The surface covered here is a patch of neighboring strands, greasy and aromatic in the middle, with an acidic residue on one side and lysines on another. It belongs to the WxL domain surface cell wall-binding protein of Lactococcus chungangensis. WxL domains are known for anchoring bacterial proteins to the cell wall. The binder is a small protein of 80 residues. Every structure and every outcome described below was computed by a predictive model; none was measured at the bench.

Target sequence: MKKLLSTLLVSTAVFAGAQAVSADQNIVANTDADIAVAGTLGADNTKPDAKIPEGDKDWINVTLPTEAIFYNKTTDPIIKSPTYNLVNNSGRPVKISLDKFTPSANNSAALPSNFDLTLDVTGDKVVTQSTSLVKGGALSAAPGDLLILANSVDQQAATDSPQPNPTAVTKNKGTFTFAGQATATTDLNLAYTLSLKFEAVKFQ

Starting binder sequence: SKLKLLEAQVLVLEEDGKIVGYLIRRLFKKDKGNYHYRYREKDENNKVIKSEEEDFKEKDLEKVLKKSLKLEKEFIKRYQ

Here is the predicted structure of the unmutated complex.
């Protein structure tokens, strides 16, 4: 028999900034959606030689989740999270930064005084491996750089050798997870918005 | 239309300490008296296996929540 989790400390995150349209999004009865799209009309921003000005937002082409969760159980204060993927499809490296971590106004329950939440990242070039979002039950998030994803051919700088085999490209990928702890005596349902910024790294 | 996230709930199914699937339901505010509901089910690889969305007025909140609970029961049943 599979075990069912009856108790969660939970969050749904909505990413601001450039978002890829997911092929597995099945929107029914929604007449509109706001999708942050970075793209270049007439130019292919996946190619390092695309004619796009250095540092221009039209370089940005990143695949990331549209939502994320974290959770724990009343019997285990350790916060768990799925591992979420970040993929840079751009011909330029992309720096991903934390902008904000915004609680819903409807997060009305008192938070545990031991609630610590971090945003943990992995990748080829990590600036801040673990970023505090909540510390001691209080918001602690501040703007800061998380990681830099290499371009579509594994370059972090113009002088790096491009990877000629597309299936061997690995440095354009990263992950994030949520981690931490909280001791909750009852179910808590928390909602947050994780706001990220994306900057194309210049090749000089 | 701009959506303001109000509430979120998740149900996680574990087997031997590993995620086998989960669902997320979210409630958003649109305009005064107008709301948006989003329900998604995901597998162990974070891929969407089911997605339902609905705009509704405040008076219909109970109906939307009842639909959500029915979807949750069906989700749990698929993993039993």
């Amino acid at each position: 028999m599979k075990k069912l989790l009856s108790t969660l400390l939970v969050s749904t995150a909505v990413f601001a900034g450039a978002q890829a349209v997911s092929a597995d999004q099945n929107i029914v009865a929604n007449t509109d959606a706001d999708i942050a799209v970075a793209g270049t009309l007439g130019a292919d921003n996946t190619k390092p030689d695309a004619k796009i000005p250095e540092g221009d937002k039209d370089w940005i082409n990143v695949t990331l989740p549209t939502e994320a969760i974290f959770y724990n159980k009343t019997t285990d204060p350790i916060i768990k999270s799925p591992t979420y993927n970040l993929v840079n499809n751009s011909g330029r490296p992309v720096k991903i930064s934390l902008d904000k971590f915004t609680p819903s106004a409807n997060n009305s329950a008192a938070l545990p005084s031991n609630f610590d939440l971090t945003l943990d990242v992995t990748g080829d070039k990590v600036v801040t491996q673990s970023t505090s979002l909540v510390k001691g039950g209080a918001l602690s998030a501040a703007p800061g750089d998380l990681l830099i994803l290499a371009n579509s051919v594994d370059q972090q700088a113009a002088t790096d050798s491009p990877q000629p085999n597309p299936t061997a490209v690995t440095k354009n990928k990263g992950t994030f997870t949520f981690a931490g702890q909280a001791t909750a005596t009852t179910d808590l349902n928390l909602a947050y918005t994780l706001s990220l910024k994306f900057e194309a790294v210049k090749f000089q | 239309s701009k959506l303001k996230l109000l509430e979120a709930q998740v149900l996680v199914l574990e087997e031997d300490g590993k995620i086998v699937g989960y669902l997320i339901r979210r409630l958003f505010k649109k305009d005064k008296g107008n709301y948006h509901y989003r329900y998604r089910e995901k597998d162990e690889n974070n891929k969407v296996i089911k997605s339902e969305e609905e705009d509704f007025k405040e008076k219909d909140l109970e109906k939307v929540l009842k639909k959500s609970l029915k979807l949750e029961k069906e989700f749990i049943k698929r993993y039993q």

In the starting model, the binder's first strand ran along the patch. Its L5 and L6 made backbone hydrogen bonds to the target's S104, V10 lay against the target's V10 and I69, and V12 sat on the target's Y71. E14 formed salt bridges with the target's K73 and K80. On the second strand, I19, Y22 and I24 covered the target's Y71, P82 and I69, among others. The binder's R26, R40 and K42 all paired with the target's E67. This design was the first template.

The first step took the mutation I76→M, in the binder's helix, where the isoleucine rested on the target's L4. The calculation placed the two designs about level, so the template stayed as it was. M76 held no lasting contact with the target, and the pose shifted a little. Both side chains are hydrophobic, and the single contact lost was probably a minor one.

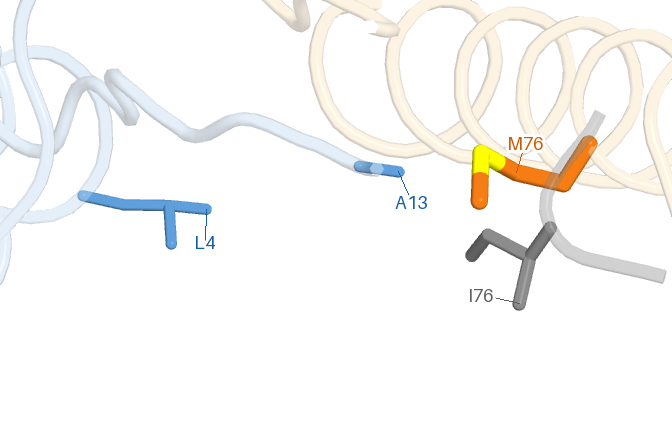
Close-up of I76→M, with the old side chain in gray, the new one in orange and the target's L4 and A13 in blue. The close-ups each come from a single predicted structure, whose polar contacts are dashed; only those that persist from model to model count as bonds in the text.

Next came I24→F + V48→H. I24, on the second strand, touched the target's T12, E67 and I69, while V48, in a loop, had no steady partner. The pair was predicted to bind more weakly, and the template was kept. F24 held only E67, H48 just grazed that same residue, and the first strand lost contacts to A191, S104 and N189. The larger aromatic ring may have fitted poorly, though the two mutations were not tested apart.

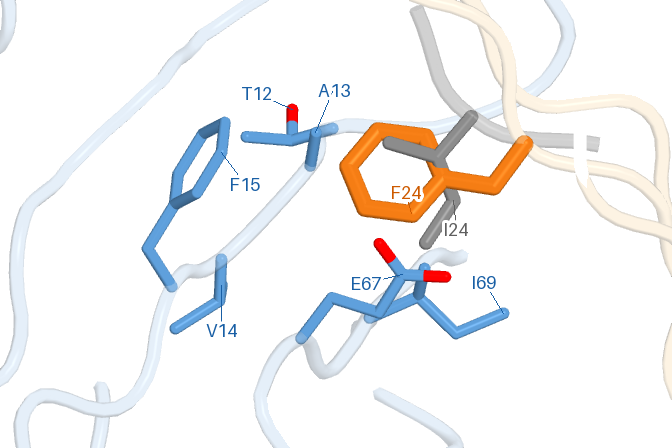
Close-up of I24→F near the target's T12, E67 and I69.

Q9→Y followed, on the first strand, where the glutamine lay against the target's N189. The prediction was essentially unchanged, and the template carried on. Y9 only brushed N189, and nearby contacts to the target's L4 and L5 fell away. The extra aromatic surface apparently found little to cover.

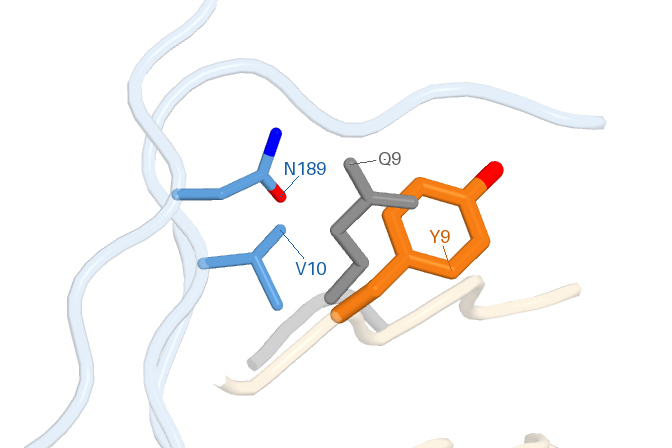
Close-up of Q9→Y with the target's V10 and N189.

The fourth step was I19→L, on the second strand, where the isoleucine touched the target's Y71 and P82. The calculation saw no real difference, and the template remained. L19 kept P82 but gave up Y71, while the binder's R26 picked up the target's V14. Leucine and isoleucine are equal in size and equally greasy, which fits a near tie.

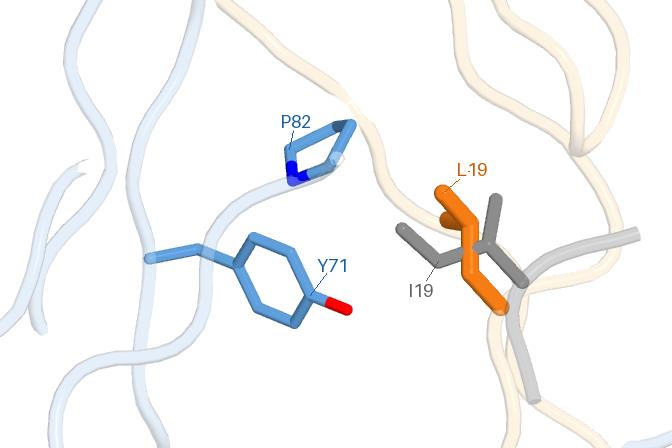
Close-up of I19→L with the target's Y71 and P82.

Then E14→I + Y79→M were introduced together. E14 hydrogen-bonded to the target's Y71, paired with K73 and K80 and lay on L5; Y79, in the helix, rested on K2. The pair was strongly disfavored by the calculation, so the template did not change. The model settled on no reliable placement, leaving no new contacts to read. Isoleucine cannot answer two lysines with a charge, a likely part of the problem, although Y79→M was present too.

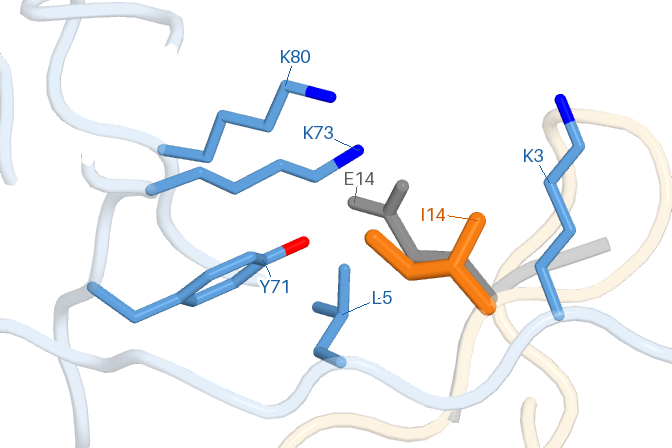
Close-up of E14→I, laid onto the template's pose, with the target's K3, L5, Y71, K73 and K80.

Position 14 came up again in L11→V + E14→M. L11 merely grazed the target's L5, while E14 had the partners just described. Predicted binding was again far weaker, and the template was retained. No trustworthy pose emerged. Methionine is uncharged as well, so the same loss of pairing with the lysines is a reasonable suspicion, not a proven one.

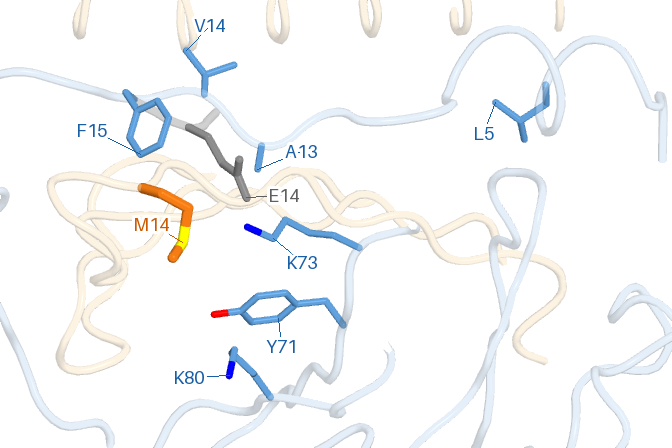
Close-up of E14→M with the target's L5, Y71, K73 and K80.

The seventh step combined V10→L + R40→E. V10 touched the target's V10 and I69, and R40, on the third strand, formed a salt bridge with E67. The double mutant was predicted to bind more weakly and was set aside. Its pose was too uncertain to interpret. The new glutamate would put a negative charge where the binder had met an acidic residue with a positive one, so repulsion is a plausible cause; the share due to V10→L is unknown.

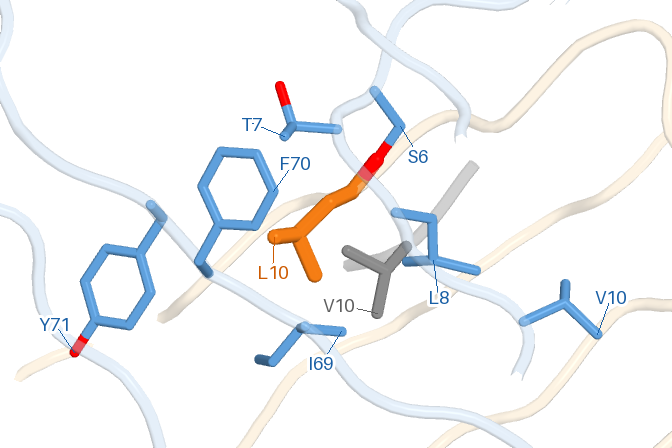
Close-up of V10→L with the target's L8, V10, I69 and Y71.

L11→Y + V12→T stayed on the first strand. L11 had its slight touch on the target's L5, and V12 lay against Y71. The calculation disfavored this pair heavily, and the template stood. Again the model gave no dependable arrangement. Threonine is more polar than valine and may suit the aromatic Y71 less well, but the bulky Y11 could equally be involved.

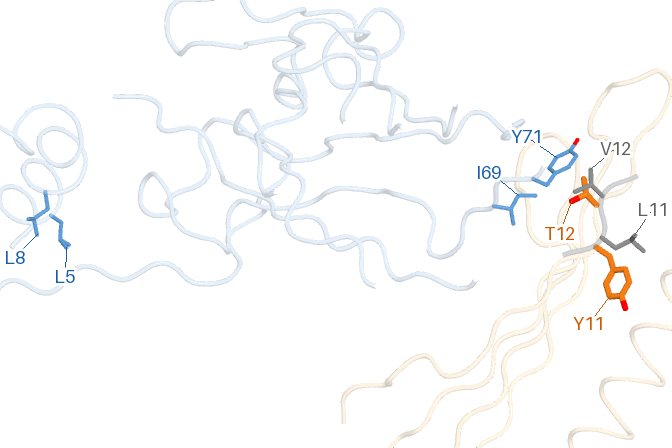
Close-up of V12→T and L11→Y with the target's L5, L8, I69 and Y71.

K47→E reversed a charge in a loop where the lysine had no steady contact with the target. The prediction barely moved, and the template was kept. E47 had no steady contact either, which probably explains why even a change of charge counted for little.

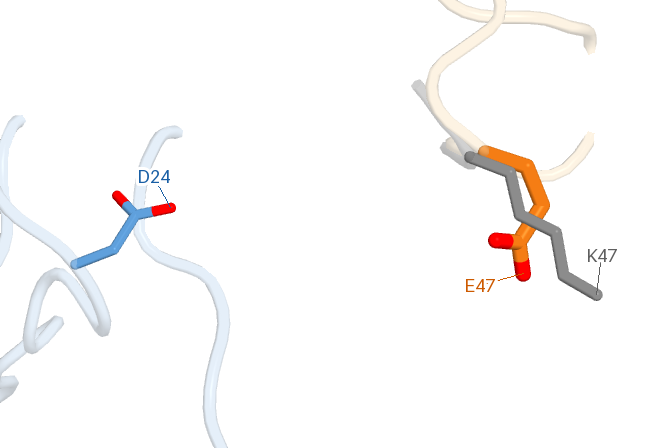
Close-up of K47→E with the target's D24.

Y22→V replaced a tyrosine on the second strand that covered the target's I69 and P82. The mutant was predicted to bind more weakly, so the template was unchanged. V22 still reached I69 but no longer P82. The pose shifted, and N46 lost both its side-chain hydrogen bond to the backbone of the target's T83 and its contact with Y84. Valine is smaller and has no ring, so it probably left part of the surface uncovered.

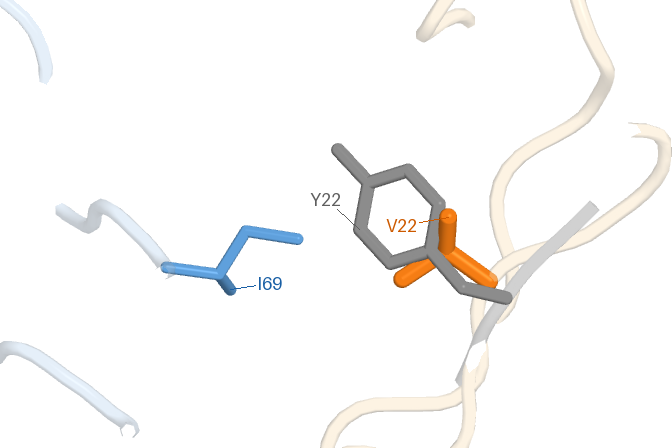
Close-up of Y22→V, with the template's binder laid onto the new pose, beside the target's I69.

E14→D tested position 14 by itself, exchanging one acid for another where the glutamate met the target's Y71, K73 and K80. It was strongly disfavored by the calculation, and the template held. No confident contacts could be read. Aspartate has the same charge on a shorter side chain, so length as well as charge seems to matter here.

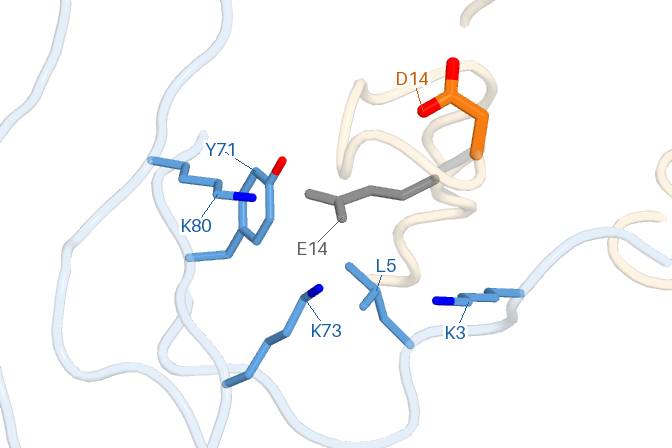
Close-up of E14→D, laid onto the template's pose, with the target's K3, L5, Y71, K73 and K80.

In the next step, E7→Q + I19→W, the first residue had only slight contact with the target's N106 and A191, and the second lay on Y71 and P82. The pair was predicted to bind more weakly, and the template remained in place. W19 kept both of its partners, but Y22 lost P82 and N46 lost Y84, while Q7 touched nothing steadily. The large tryptophan may have crowded its neighbors.

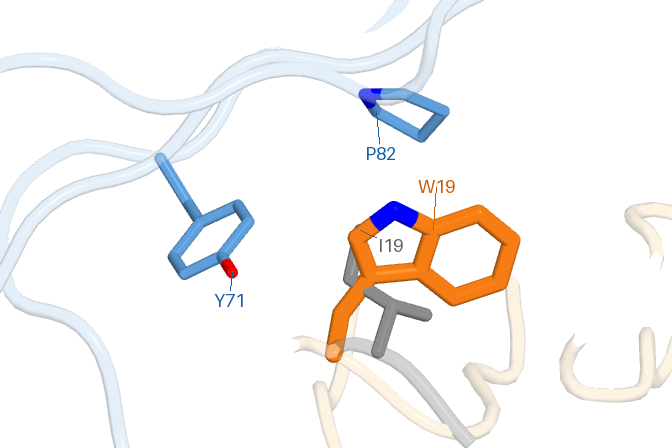
Close-up of I19→W with the target's Y71 and P82.

L5→W + E7→K worked at the start of the first strand. L5 lay on the target's A191 and made a backbone hydrogen bond to S104; E7 had its faint touch on N106 and A191. The result was a near tie, and the template was kept. W5 covered T12 and A191, its backbone now bonding to N106, while K7 had no steady partner. L6 lost its backbone bond to S104, so gains and losses may have roughly cancelled.

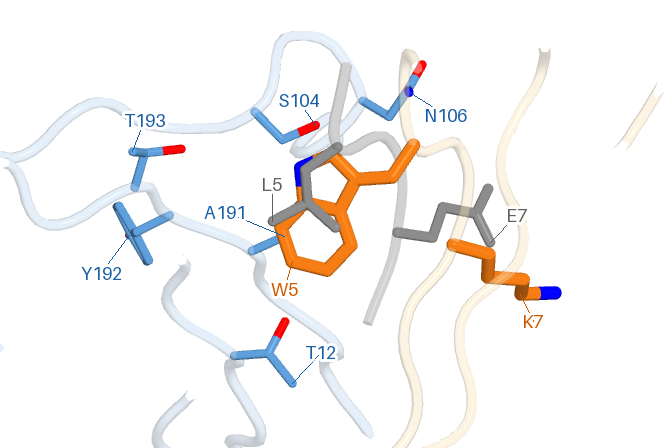
Close-up of L5→W and E7→K with the target's T12, S104, N106, A191 and Y192.

Q9→A + V12→F came next. Q9 rested on the target's N189 and V12 on Y71. Predicted binding was much weaker, and the template stayed. The model found no confident placement. Phenylalanine is considerably larger than valine and may not have fitted against Y71, though Q9→A cannot be excluded as a contributor.

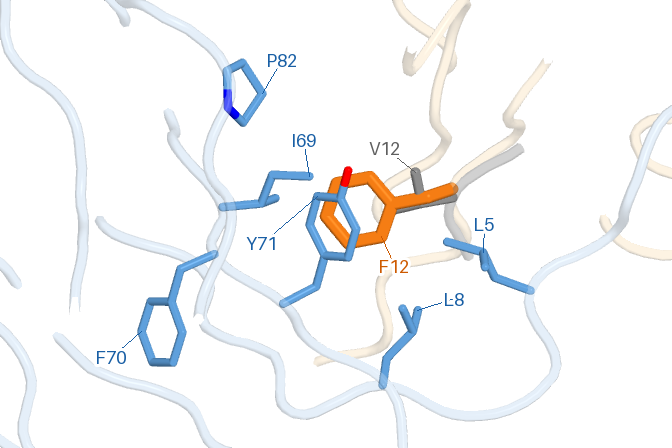
Close-up of V12→F, laid onto the template's pose, with the target's L5, L8, I69, Y71 and P82.

The mutations V10→A + R26→N trimmed two side chains. V10 covered the target's V10 and I69; R26 lay on T12 and E67 and paired with E67. The pair was predicted to bind more tightly and became the new template. A10 and N26 made only light contacts, but R38 now formed a salt bridge with the target's E67, R40 lay against it, and K42's side chain bonded to its backbone. Removing R26's charge and bulk may have left room for these other basic residues. How much each mutation contributed is unresolved.

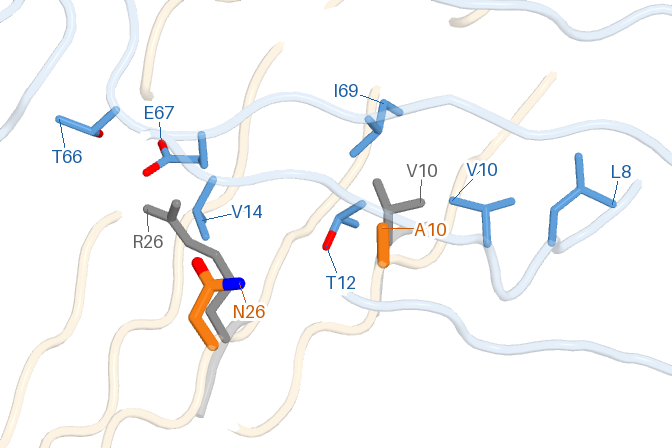
Close-up of V10→A and R26→N with the target's L8, V10, T12, E67 and I69.

On this new template, E15→R reversed a charge at the end of the first strand, where the glutamate lightly touched the target's K2 and K3. The calculation called it about even, and the template was kept. R15 had no steady contact, and G17 lost its backbone hydrogen bond to K80. A positive charge is unlikely to be drawn to lysines, but the original contact was slight.

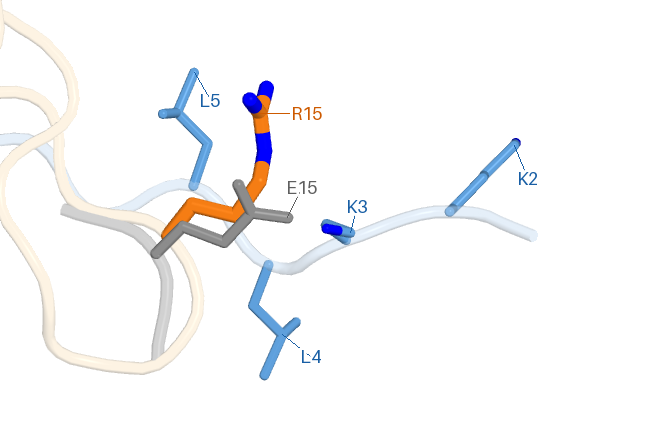
Close-up of E15→R with the target's K2, K3, L4 and L5.

The last step returned to I19→L, now on the new template, where I19 again lay on the target's Y71 and P82. This time the mutant was predicted to bind more tightly, and it replaced the template. L19 kept P82 and let go of Y71, just as before, while the pose shifted. The contacts do not explain why the same mutation gained here and not earlier; the altered surroundings may matter.

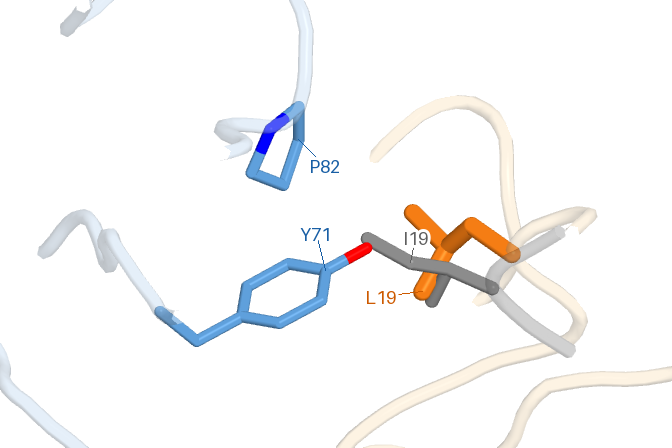
Close-up of I19→L on the later template, with the target's Y71 and P82.

The best design overall therefore carried V10→A, R26→N and I19→L, and was predicted to bind far more tightly than the start.

Final binder sequence: SKLKLLEAQALVLEEDGKLVGYLIRNLFKKDKGNYHYRYREKDENNKVIKSEEEDFKEKDLEKVLKKSLKLEKEFIKRYQ

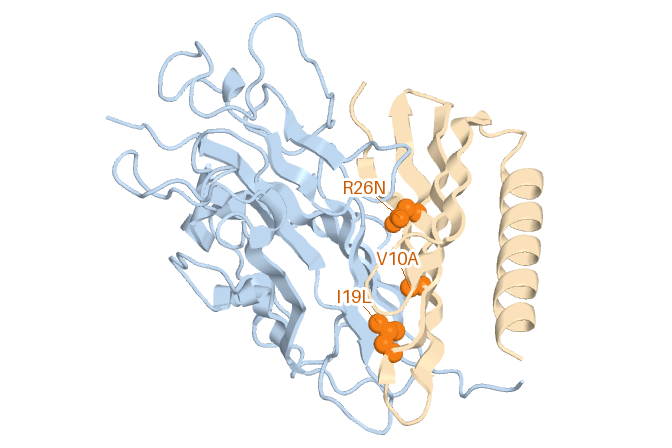
The whole final complex, with the target in pale blue, the binder in pale orange and the side chains that differ from the start as orange spheres.

Taken together, the predictions favor a binder that meets each part of this surface with matching chemistry. Facing the target's Y71, K73 and K80, position 14 wants a glutamate: aspartate alone was heavily disfavored, and so were the pairs containing isoleucine or methionine. Around the target's E67, basic side chains at 38, 40 and 42 carry the contact in the final model, and an acid there is best avoided, although R40→E was tested only with a partner.

Over the greasy center, position 22 favors tyrosine, whose ring covers I69 and P82. Position 12 appears to want valine against Y71, since the pairs bringing in threonine or phenylalanine both fared badly. Leucine suits position 19 in the final setting, while tryptophan there came with a loss. Isoleucine at 24 is the safer choice over phenylalanine, again judged from a pair. Small residues at 10 and 26 were favored together, so neither can be credited alone.

Positions 15, 47 and 76 tolerated the single changes tried, as did 9 when it became tyrosine, so they offer less leverage. The main things to avoid are losing or shortening the acid that faces the lysines, placing an acid near E67, and forcing bulk into the strands where the fit already looks close.